# How a nanobody can grip an acid-dotted tryptophan patch: a stepwise walkthrough

The target is an antibiotic biosynthesis monooxygenase from Methylobacteriaceae, and the site is a chemically mixed helical surface. Y45, W48, W59 and W60 offer broad aromatic faces, which reward greasy contact. Among them sit acids (D27, E30, D41, D52) and a lone base, R33, which penalize a purely greasy binder. A good binder has to cover the rings and still answer the charges.

The binder is a nanobody, which meets this surface mostly through its three CDR loops. Both chains are numbered sequentially from the first residue shown. Every structure here is computed, and so is every gain or loss in binding: these are a model's expectations, not laboratory observations.

Target sequence: MKSNTRKQVEAEIIRTMAEAQDAGLGDGIEAARRAFPGVPDVVLYECWTNLDTQRTEAWWQTIERTIDVEVIRSALQATGQTPT

Starting nanobody, the first baseline: QVKLQQSGGGLVQPGGSLRLSCAASESISNALDVGWYRQAPGNQRELVATILESGDIFYADSVKGRFTISRDNAKNTVYLQMNNLEPGDTAVYYCNLRRRIGGFPSVVYWGQGTQVTVSS

Predicted complex (target, then binder):
């Protein structure tokens, strides 16, 4: 029971951060502080990292359906001039 | 691929101080965050301190006022100054760096770990 309520509040924080990011308003931490003033900073940071992980995983799932992981890895490394 | 090389650490008496360093093989100026975690035996890895790209700094409640995180972008290095150490600070400390190149997904890099032991 207690963990379900906490997870619901954390989801609301993550949604607020995501909306701020999508609107080009930075990382969303300040927006979340304003919307949830009683939440400790460490919880806000954890929510921020959870959002980033969620978006990264969603990106990989989309890519895995279209091209294989090796091609994607090579493309990511190309920004750092991976070996030819 | 970014490599993170940690230094510092060791054995210290309660009330003592240590400074941990973490040098990156590439620029850290574009990192989404850089920071420190720790893990004691039988426990989950926990946040100690982190600096976001915005300049925001976050500390675990248990270390506030005793630990200070800093970064030197010219040296691609993040530091953790640990003062007034307590036996409860004993753990392996890991630095980490999270970054994104353009719109690509985030990648998290970890250092090799540095043992800190606070014992009389």
């Amino acid at each position: 029971m207690k963990s379900n309520t906490r997870k619901q509040v954390e989801a609301e924080i993550i949604r607020t951060m995501a909306e701020a990011q999508d609107a080009g308003l930075g990382d969303g931490i300040e927006a979340a502080r304003r919307a949830f003033p009683g939440v400790p900073d460490v919880v806000l940071y954890e929510c921020w990292t959870n959002l980033d992980t969620q978006r990264t995983e969603a990106w990989w799932q989309t890519i895995e359906r279209t091209i294989d992981v090796e091609v994607i890895r090579s493309a990511l490394q190309a920004t750092g001039q991976t070996p030819t | 691929q970014v490599k993170l090389q940690q230094s510092g650490g060791g054995l210290v008496q309660p009330g003592g101080s240590l400074r941990l360093s973490c040098a990156a093989s590439e620029s850290i100026s574009n990192a989404l965050d850089v920071g420190w975690y720790r893990q004691a035996p039988g426990n989950q890895r926990e946040l100690v301190a982190t600096i976001l790209e915005s300049g925001d700094i976050f500390y675990a409640d248990s270390v506030k006022g005793r630990f200070t995180i800093s970064r030197d972008n010219a040296k691609n290095t993040v530091y953790l100054q640990m003062n007034n150490l307590e036996p409860g600070d004993t753990a392996v400390y890991y630095c980490n760096l999270r970054r994104r190149i353009g719109g690509f997904p985030s990648v998290v890099y970890w250092g090799q770990g540095t043992q800190v032991t606070v014992s009389s």

## Step 1: D56Y/R98V/F104S

In CDR2, D56 forms a salt bridge with target R33, though it also sits near the like-charged D27. In CDR3, R98 packs on W48 and T49 and pairs with D52, while F104 lies against W59. The mutations make these positions tyrosine, valine and serine.

The calculation strongly disfavors the trio, so the baseline stays. The model finds no trustworthy placement for the new residues. A likely factor is lost charge pairing, since neither tyrosine nor valine can replace a salt bridge.

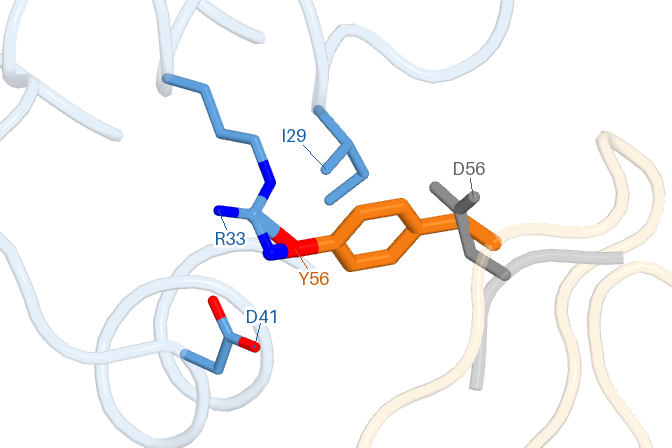
Close-up of D56Y near target residues I29, R33 and D41, with the old side chain in gray, the new one in orange and the target in blue. Here and below, any dashes link polar atoms that lie close in one sampled model; only those that persist from model to model count as bonds in the text.

## Step 2: L32V/G103K/S106G

L32 in CDR1 packs on target W48. In CDR3, G103 has no steady contact, while S106 hydrogen-bonds to D52 and, through its backbone, to T56.

Predicted affinity falls sharply, and the baseline is unchanged. The new side chains have no dependable modelled position. Glycine has no side chain to offer D52, which may be part of the cost.

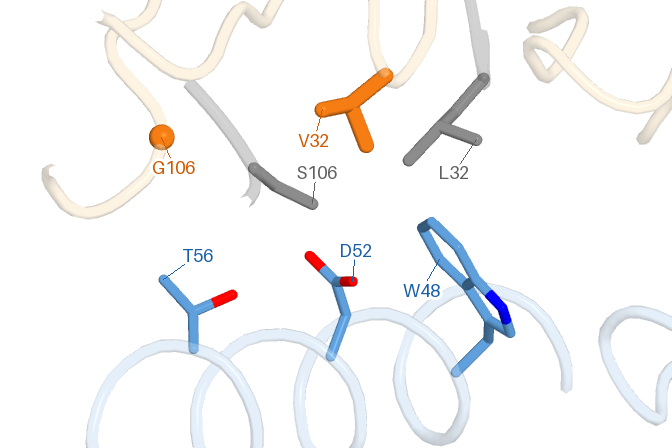
Close-up of L32V and S106G, with target residues W48, D52 and T56.

## Step 3: D56K/R98I/S106F

The same three anchors are in play: D56 with its bridge to R33, R98 with its bridge to D52, and S106 with its hydrogen bonds to D52 and T56. They become lysine, isoleucine and phenylalanine.

This variant underperforms badly in silico and is dropped. No reliable contacts can be read for it. Lysine would put a positive charge where the baseline has a negative one facing R33, a plausible source of repulsion.

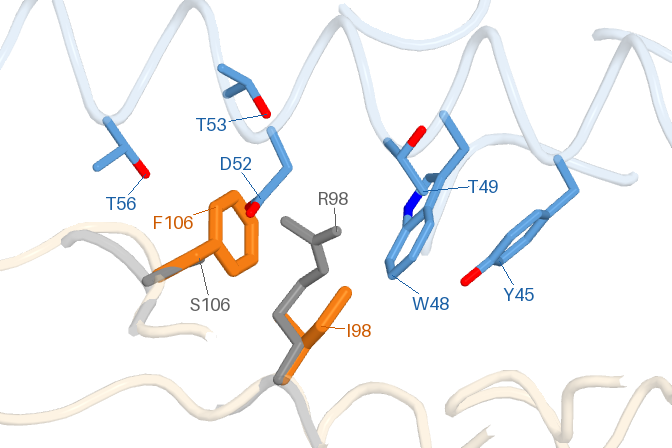
Close-up of R98I and S106F, the variant laid onto the earlier design's pose, with target residues Y45, W48, T49, D52, T53 and T56.

## Step 4: R100W/P105A/S106L

All three mutations fall in CDR3. R100 forms a salt bridge with target D52, P105 packs on W59, W60 and L76, and S106 hydrogen-bonds to D52 and T56.

The modelled interface deteriorates severely, so the baseline holds. Where the new residues would sit is unclear. Tryptophan and leucine are both uncharged and greasy, and probably answer D52 poorly.

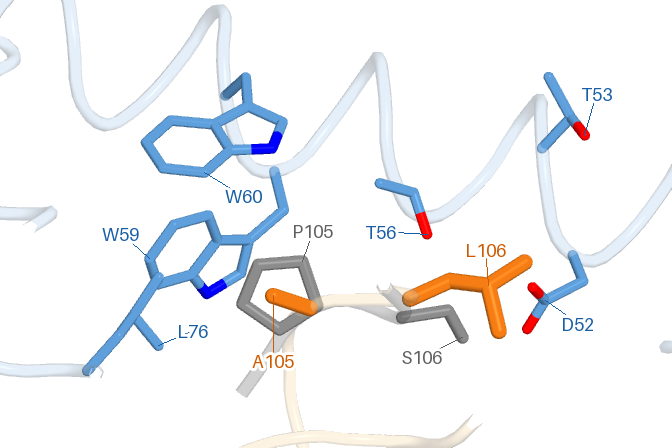
Close-up of P105A and S106L, the variant laid onto the earlier design's pose, with target residues D52, T53, T56, W59, W60 and L76.

## Step 5: D33Y/F104G/P105Y

D33 in CDR1 hydrogen-bonds to target Y45 and packs on Y45 and W48. F104 and P105 in CDR3 cover W59, with P105 also reaching W60 and L76. The replacements are tyrosine, glycine and tyrosine.

By the model, this version is far less likely to bind, and it goes no further. Its contacts cannot be assigned with confidence. Glycine at 104 removes an entire hydrophobic side chain from the tryptophan patch, which probably hurts.

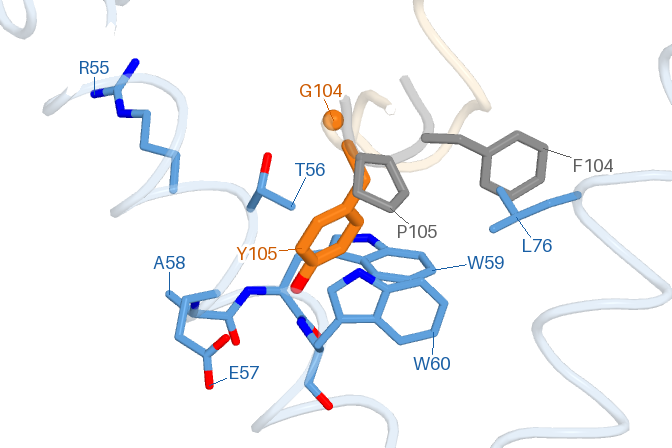
Close-up of F104G and P105Y, the variant laid onto the earlier design's pose, with target residues R55, T56, E57, A58, W59, W60 and L76.

## Step 6: L52V/S54R/S106A

In CDR2, L52 packs on target I29 and Y45, while S54 only grazes D27. S106 supplies its hydrogen bonds to D52 and T56. The new residues are valine, arginine and alanine.

The calculation again comes out heavily against the change, and the baseline survives. The modelled pose is too uncertain to interpret. Alanine lacks the hydroxyl that serine offers D52, so a lost polar contact is one reasonable suspect.

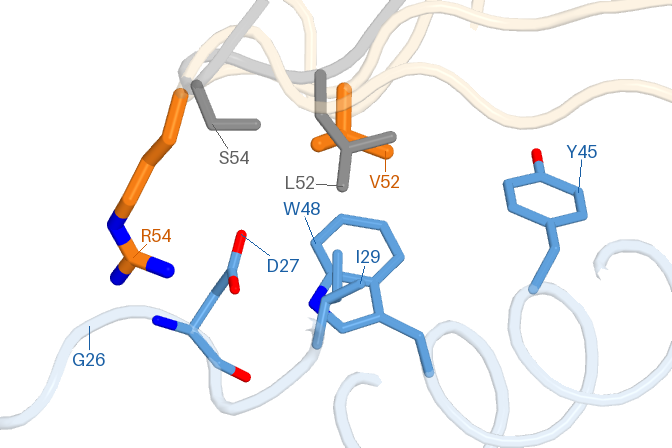
Close-up of L52V and S54R, with target residues G26, D27, I29, Y45 and W48.

## Step 7: L32K/D33Y/R100K

L32 packs on target W48, D33 hydrogen-bonds to Y45 and packs on Y45 and W48, and R100 pairs with D52. Two positions become lysine, and D33 becomes tyrosine.

Predicted affinity drops a long way, so none of the three is kept. No firm pose emerges. The bulk of tyrosine beside Y45 and W48 may be the difficulty, but the mutations came together and the culprit cannot be isolated.

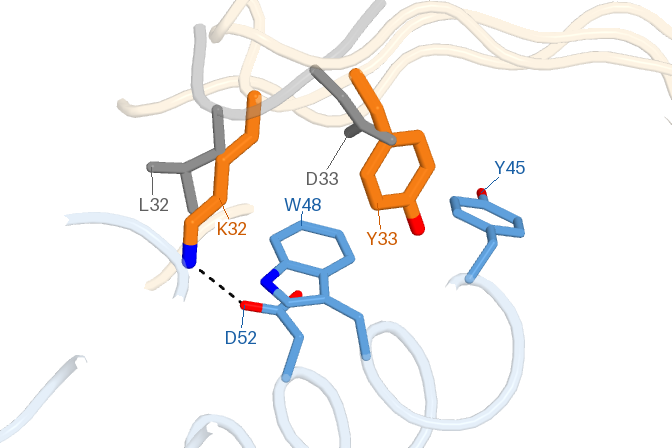
Close-up of L32K and D33Y, with target residues Y45, W48 and D52.

## Step 8: L32K/Y59F/F104I

L32 packs on target W48 and F104 on W59, while Y59 in CDR2 has no steady contact. They become lysine, phenylalanine and isoleucine.

This combination outperforms the baseline in silico and replaces it. K32 still packs on W48 and now forms a salt bridge with D52, and I104 reaches both W59 and W60. F59 remains without steady contact. Elsewhere, Y37 gains a hydrogen bond to Y45 and G103 a backbone one to W59, while R100 loses its bridge to D52 and P105 its packing on W60. Lysine's positive charge beside an acid is a sensible partial explanation.

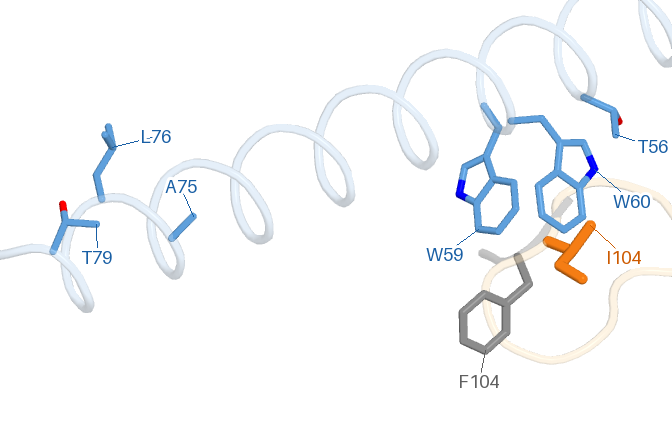
Close-up of F104I, with target residues T56, W59, W60, A75, L76 and T79.

## Step 9: L52I/S54G/I104S

In the new baseline, L52 packs on target Y45, S54 brushes D27, and I104 covers W59 and W60. The mutations bring in isoleucine, glycine and serine.

The model rates the result far worse, and the baseline stands. I52 packs on both Y45 and W48, but G54 and S104 have no steady contact, and G103 loses its backbone hydrogen bond to W59. Small, polar serine is probably a poor substitute for isoleucine against two tryptophans.

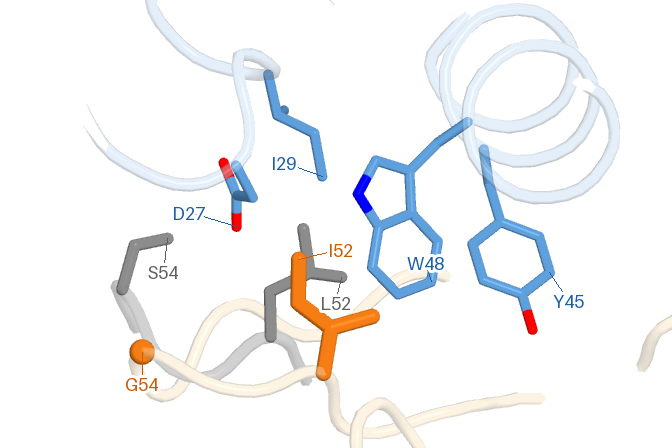
Close-up of L52I and S54G, with target residues D27, I29, Y45 and W48.

## Step 10: G103N/P105F/S106L

Three neighbors in CDR3 change. G103 makes a backbone hydrogen bond to target W59, P105 packs on T56 and W59, and S106 hydrogen-bonds to D52.

The modelled interface deteriorates greatly, and the mutations are discarded. The new side chains cannot be placed with confidence. Leucine cannot hydrogen-bond to D52 through its side chain, which may contribute.

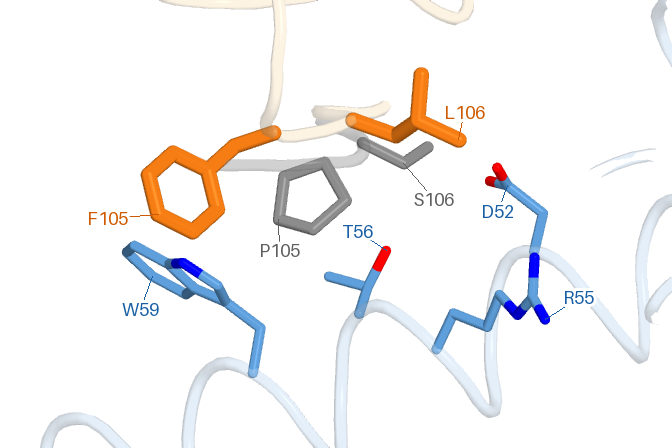
Close-up of P105F and S106L, the variant laid onto the earlier design's pose, with target residues D52, R55, T56 and W59.

## Step 11: K32E/G103R/I104L

K32 packs on target W48 and pairs with D52, G103 holds W59 through its backbone, and I104 covers W59 and W60. They become glutamate, arginine and leucine.

The calculation strongly disfavors this set, leaving the baseline in place. There is no solid pose to inspect. Glutamate would set a negative charge near the acid D52, so repulsion is a natural inference.

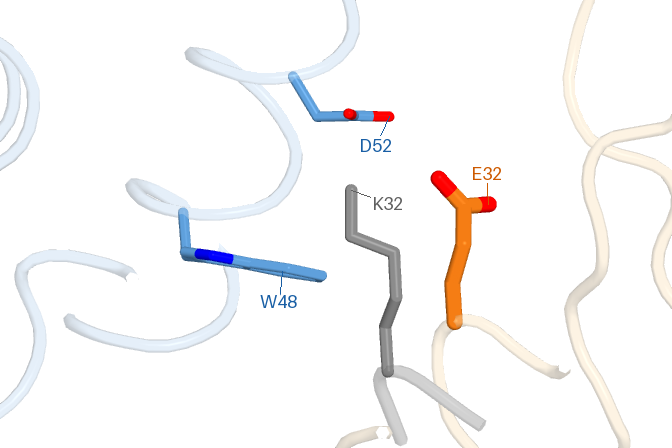
Close-up of K32E, with target residues W48 and D52.

## Step 12: K32R/D33I/P105L

K32 has its packing on target W48 and its bridge to D52. D33 hydrogen-bonds to Y45 and packs on Y45 and W48, and P105 packs on T56 and W59. Arginine, isoleucine and leucine take their places.

By the model, binding becomes much less likely, and the baseline is retained. The contacts stay unresolved. Arginine keeps the positive charge, so charge loss at 32 is not the explanation; isoleucine's inability to hydrogen-bond to Y45 through its side chain may matter.

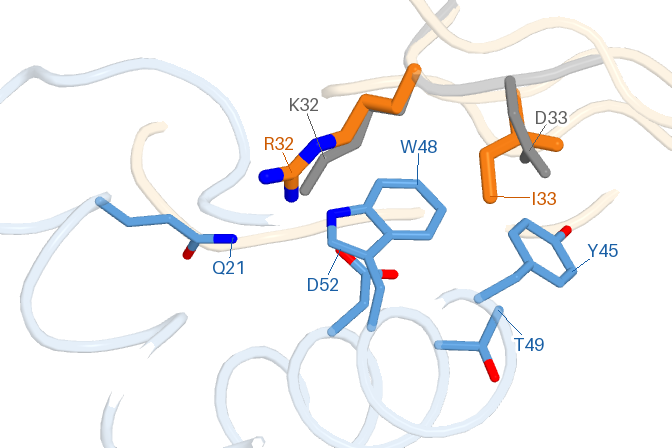
Close-up of K32R and D33I, the variant laid onto the earlier design's pose, with target residues Q21, Y45, W48, T49 and D52.

## Step 13: L52A/D56Q/S106A

L52 packs on target Y45, D56 bridges to R33 while sitting close to D27, and S106 hydrogen-bonds to D52. The replacements are alanine, glutamine and alanine.

This one underperforms by a wide margin in silico and is not adopted. A52 packs on W48 instead, Q56 packs on I29 and hydrogen-bonds to R33, and A106 only grazes D52 and T56. There are gains too: S54 hydrogen-bonds to D27, I57 to R33 through its backbone, and F58 packs on L44. Against them, R98 loses W48 and I104 loses W60. The missing serine hydroxyl near D52 may outweigh the gains, though the contacts alone do not settle it.

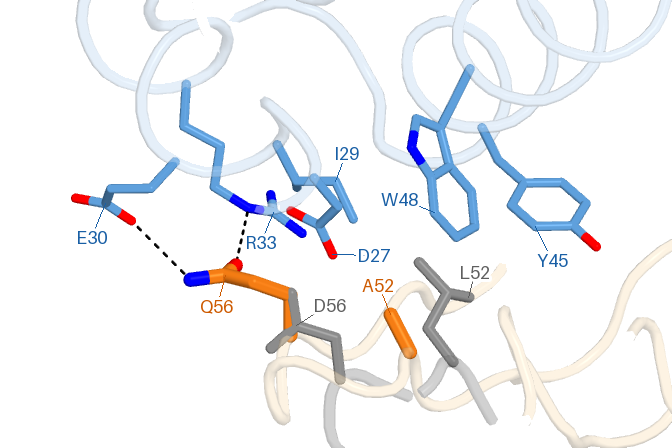
Close-up of L52A and D56Q, with target residues D27, I29, E30, R33, Y45 and W48.

## Step 14: T50V/L52M/F58Y

All three positions are in CDR2. T50 and L52 pack on target Y45, and F58 packs on I29, D41 and Y45. They become valine, methionine and tyrosine.

Predicted affinity rises, and the triple mutant becomes the baseline. The pose shifts. V50 keeps Y45, M52 spreads over D27, I29, Y45 and W48, and Y58 packs on I29 and D41 while hydrogen-bonding to E30. D56 now sits near the like-charged E30 rather than D27, and the hydrogen bonds from Y37 to Y45 and from G103 to W59 disappear. Tyrosine's hydroxyl, absent in phenylalanine, plausibly helps beside an acid.

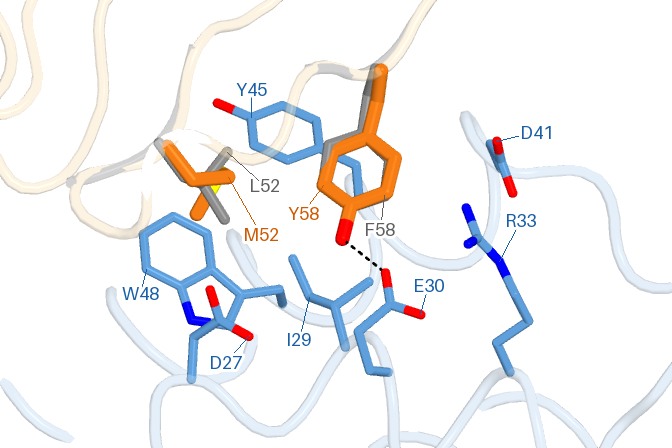
Close-up of L52M and F58Y, the old binder laid onto the new pose, with target residues D27, I29, E30, R33, D41, Y45 and W48.

## Step 15: R99F/G102L/G103I

These CDR3 residues have no steady contact with the target in the current baseline. All three become hydrophobic: phenylalanine, leucine and isoleucine.

The variant is disfavored by the calculation, clearly though not drastically, and the baseline remains. I103 does pack on W59, while F99 and L102 still touch nothing steadily. The contacts do not explain why a gained contact accompanies a poorer prediction.

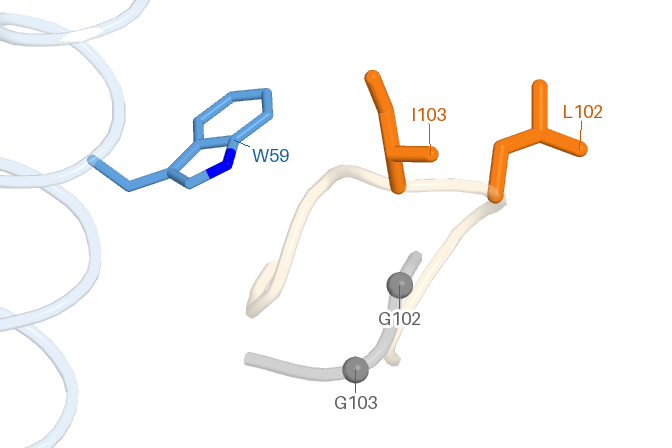
Close-up of G102L and G103I, the old binder laid onto the new pose, with target residue W59.

## Step 16: V50L/I101V/G102S

V50 packs on target Y45, I101 lightly touches Q81, and G102 has no steady contact. Leucine, valine and serine go in.

The modelled interface worsens markedly, so V50, I101 and G102 stay. L50 still packs on Y45, but V101 and S102 make no steady contact. The pose shifts, D33 loses its packing on Y45, and D56 moves away from E30. Leucine's extra size at 50 might disturb the fit, though this is only a guess.

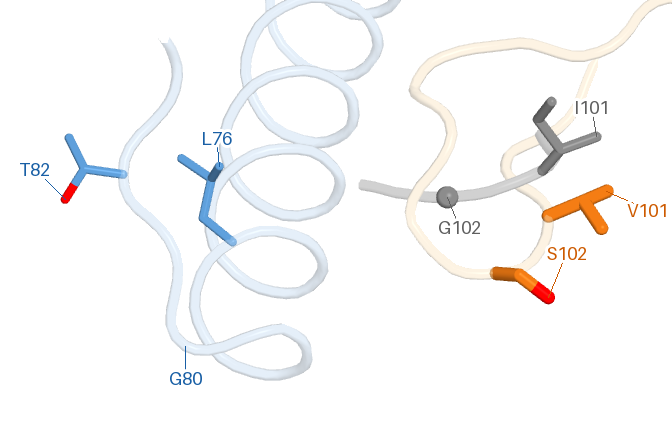
Close-up of I101V and G102S, with target residues L76, G80 and T82.

## Step 17: R99K/R100Y/I104T

R99 has no steady contact, R100 barely meets target Q81, and I104 packs on R55 and W59. They become lysine, tyrosine and threonine.

The model puts this variant far below the baseline, which carries on. No placement is dependable enough to describe. Threonine is smaller and more polar than isoleucine, so weaker coverage of W59 is a fair suspicion.

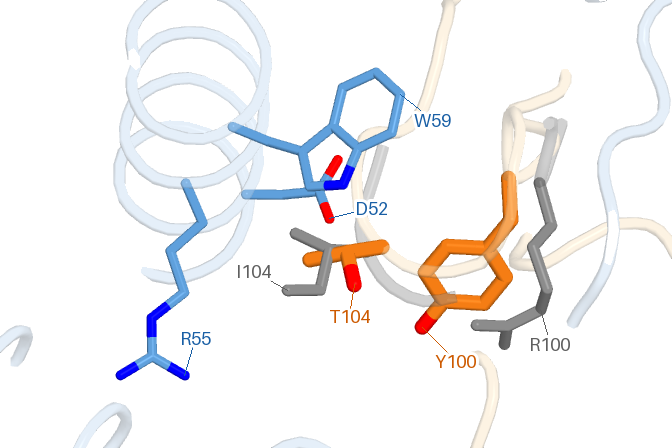
Close-up of R100Y and I104T, the variant laid onto the earlier design's pose, with target residues D52, R55 and W59.

## Step 18: D33G/R99K/G103Y

D33 hydrogen-bonds to target Y45 and packs on Y45 and W48, whereas R99 and G103 have no steady contact. Glycine, lysine and tyrosine replace them.

By the model, this version is more likely to bind, and it becomes the baseline. G33 merely skims Y45, K99 stays free of steady contact, and Y103 lightly touches W59. F59 gains a backbone hydrogen bond to D41. These modest gains do not obviously repay what D33 gave up, so the contacts leave the improvement partly unexplained.

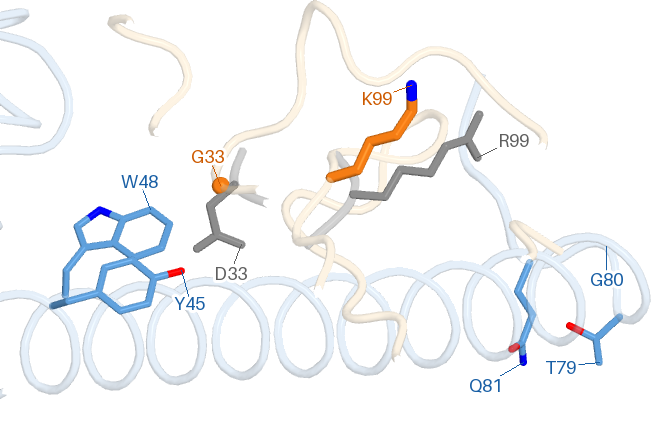
Close-up of D33G and R99K, with target residues Y45, W48, T79, G80 and Q81.

## Step 19: G33P/S54H/Y58S

G33 skims target Y45, S54 brushes D27, and Y58 packs on I29 and D41 while hydrogen-bonding to E30. They become proline, histidine and serine.

The calculation disfavors the trio by a large margin, and the baseline is kept. The model offers no clear pose. Serine lacks tyrosine's aromatic ring, so lost packing on I29 is a likely contributor.

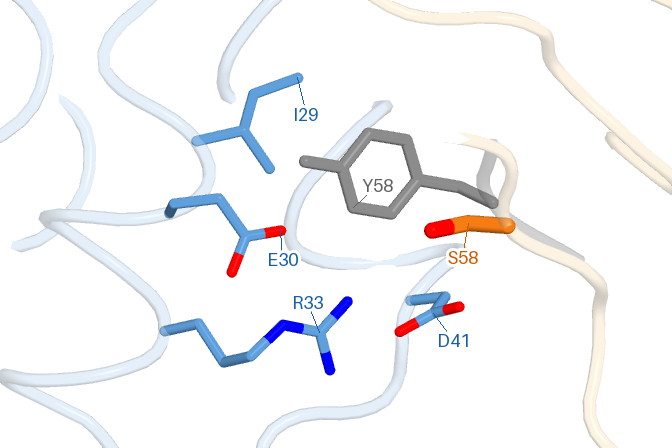
Close-up of Y58S, the variant laid onto the earlier design's pose, with target residues I29, E30, R33 and D41.

## The best design and what this target wants

The design from step 18 is the overall best, and its predicted affinity is far above the starting nanobody's. It carries L32K/D33G/T50V/L52M/F58Y/Y59F/R99K/G103Y/F104I.

Final design: QVKLQQSGGGLVQPGGSLRLSCAASESISNAKGVGWYRQAPGNQRELVAVIMESGDIYFADSVKGRFTISRDNAKNTVYLQMNNLEPGDTAVYYCNLRKRIGYIPSVVYWGQGTQVTVSS

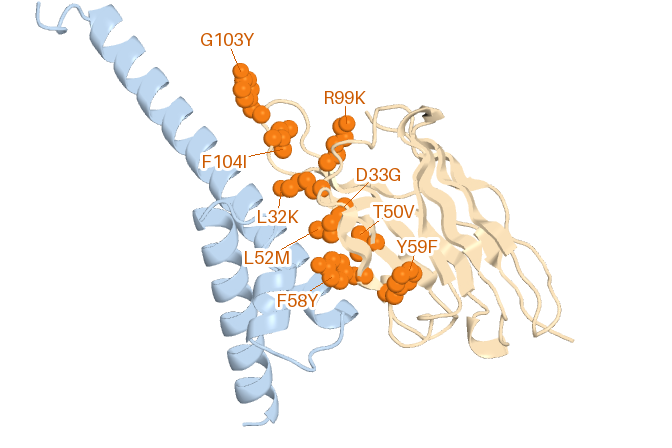
The whole final complex, with the target in pale blue, the binder in pale orange, and the side chains that differ from the start as orange spheres.

Mutations were always tested in threes, so the lessons for single positions are tentative.

Around target D52, the predictions favor positive charge and a small hydroxyl. K32 and R98 both pair with D52 while packing on W48, and S106 hydrogen-bonds to it. Valine or isoleucine at 98, glutamate at 32, and glycine, alanine, leucine or phenylalanine at 106 appear only in losing sets. Arginine at 32 also lost, but in company that leaves its own effect open.

Against W59 and W60, the predictions favor isoleucine at 104 and proline at 105. Serine, glycine and threonine at 104 are best avoided; leucine there failed only alongside K32E, so it remains unresolved. At 105, alanine, leucine, phenylalanine and tyrosine all belonged to losing sets. Tyrosine at 103 arrived with a gain, while lysine, asparagine, arginine and isoleucine did not.

On the Y45 side, the favored CDR2 set is valine at 50, methionine at 52 and tyrosine at 58, giving greasy contact plus a hydrogen bond to E30. Leucine at 50, valine, isoleucine or alanine at 52, and serine at 58 all came with losses. Glycine at 33 is accepted, whereas tyrosine, isoleucine and proline there were not.

D56 is the puzzle: tyrosine, lysine and glutamine all accompanied losses, yet in the final model it sits near the like-charged E30. Keeping it is the cautious choice, not a proven one. Overall, the predictions favor hydrophobic side chains on the aromatic rings, positive charge or a hydroxyl beside D52, and no added negative charge there.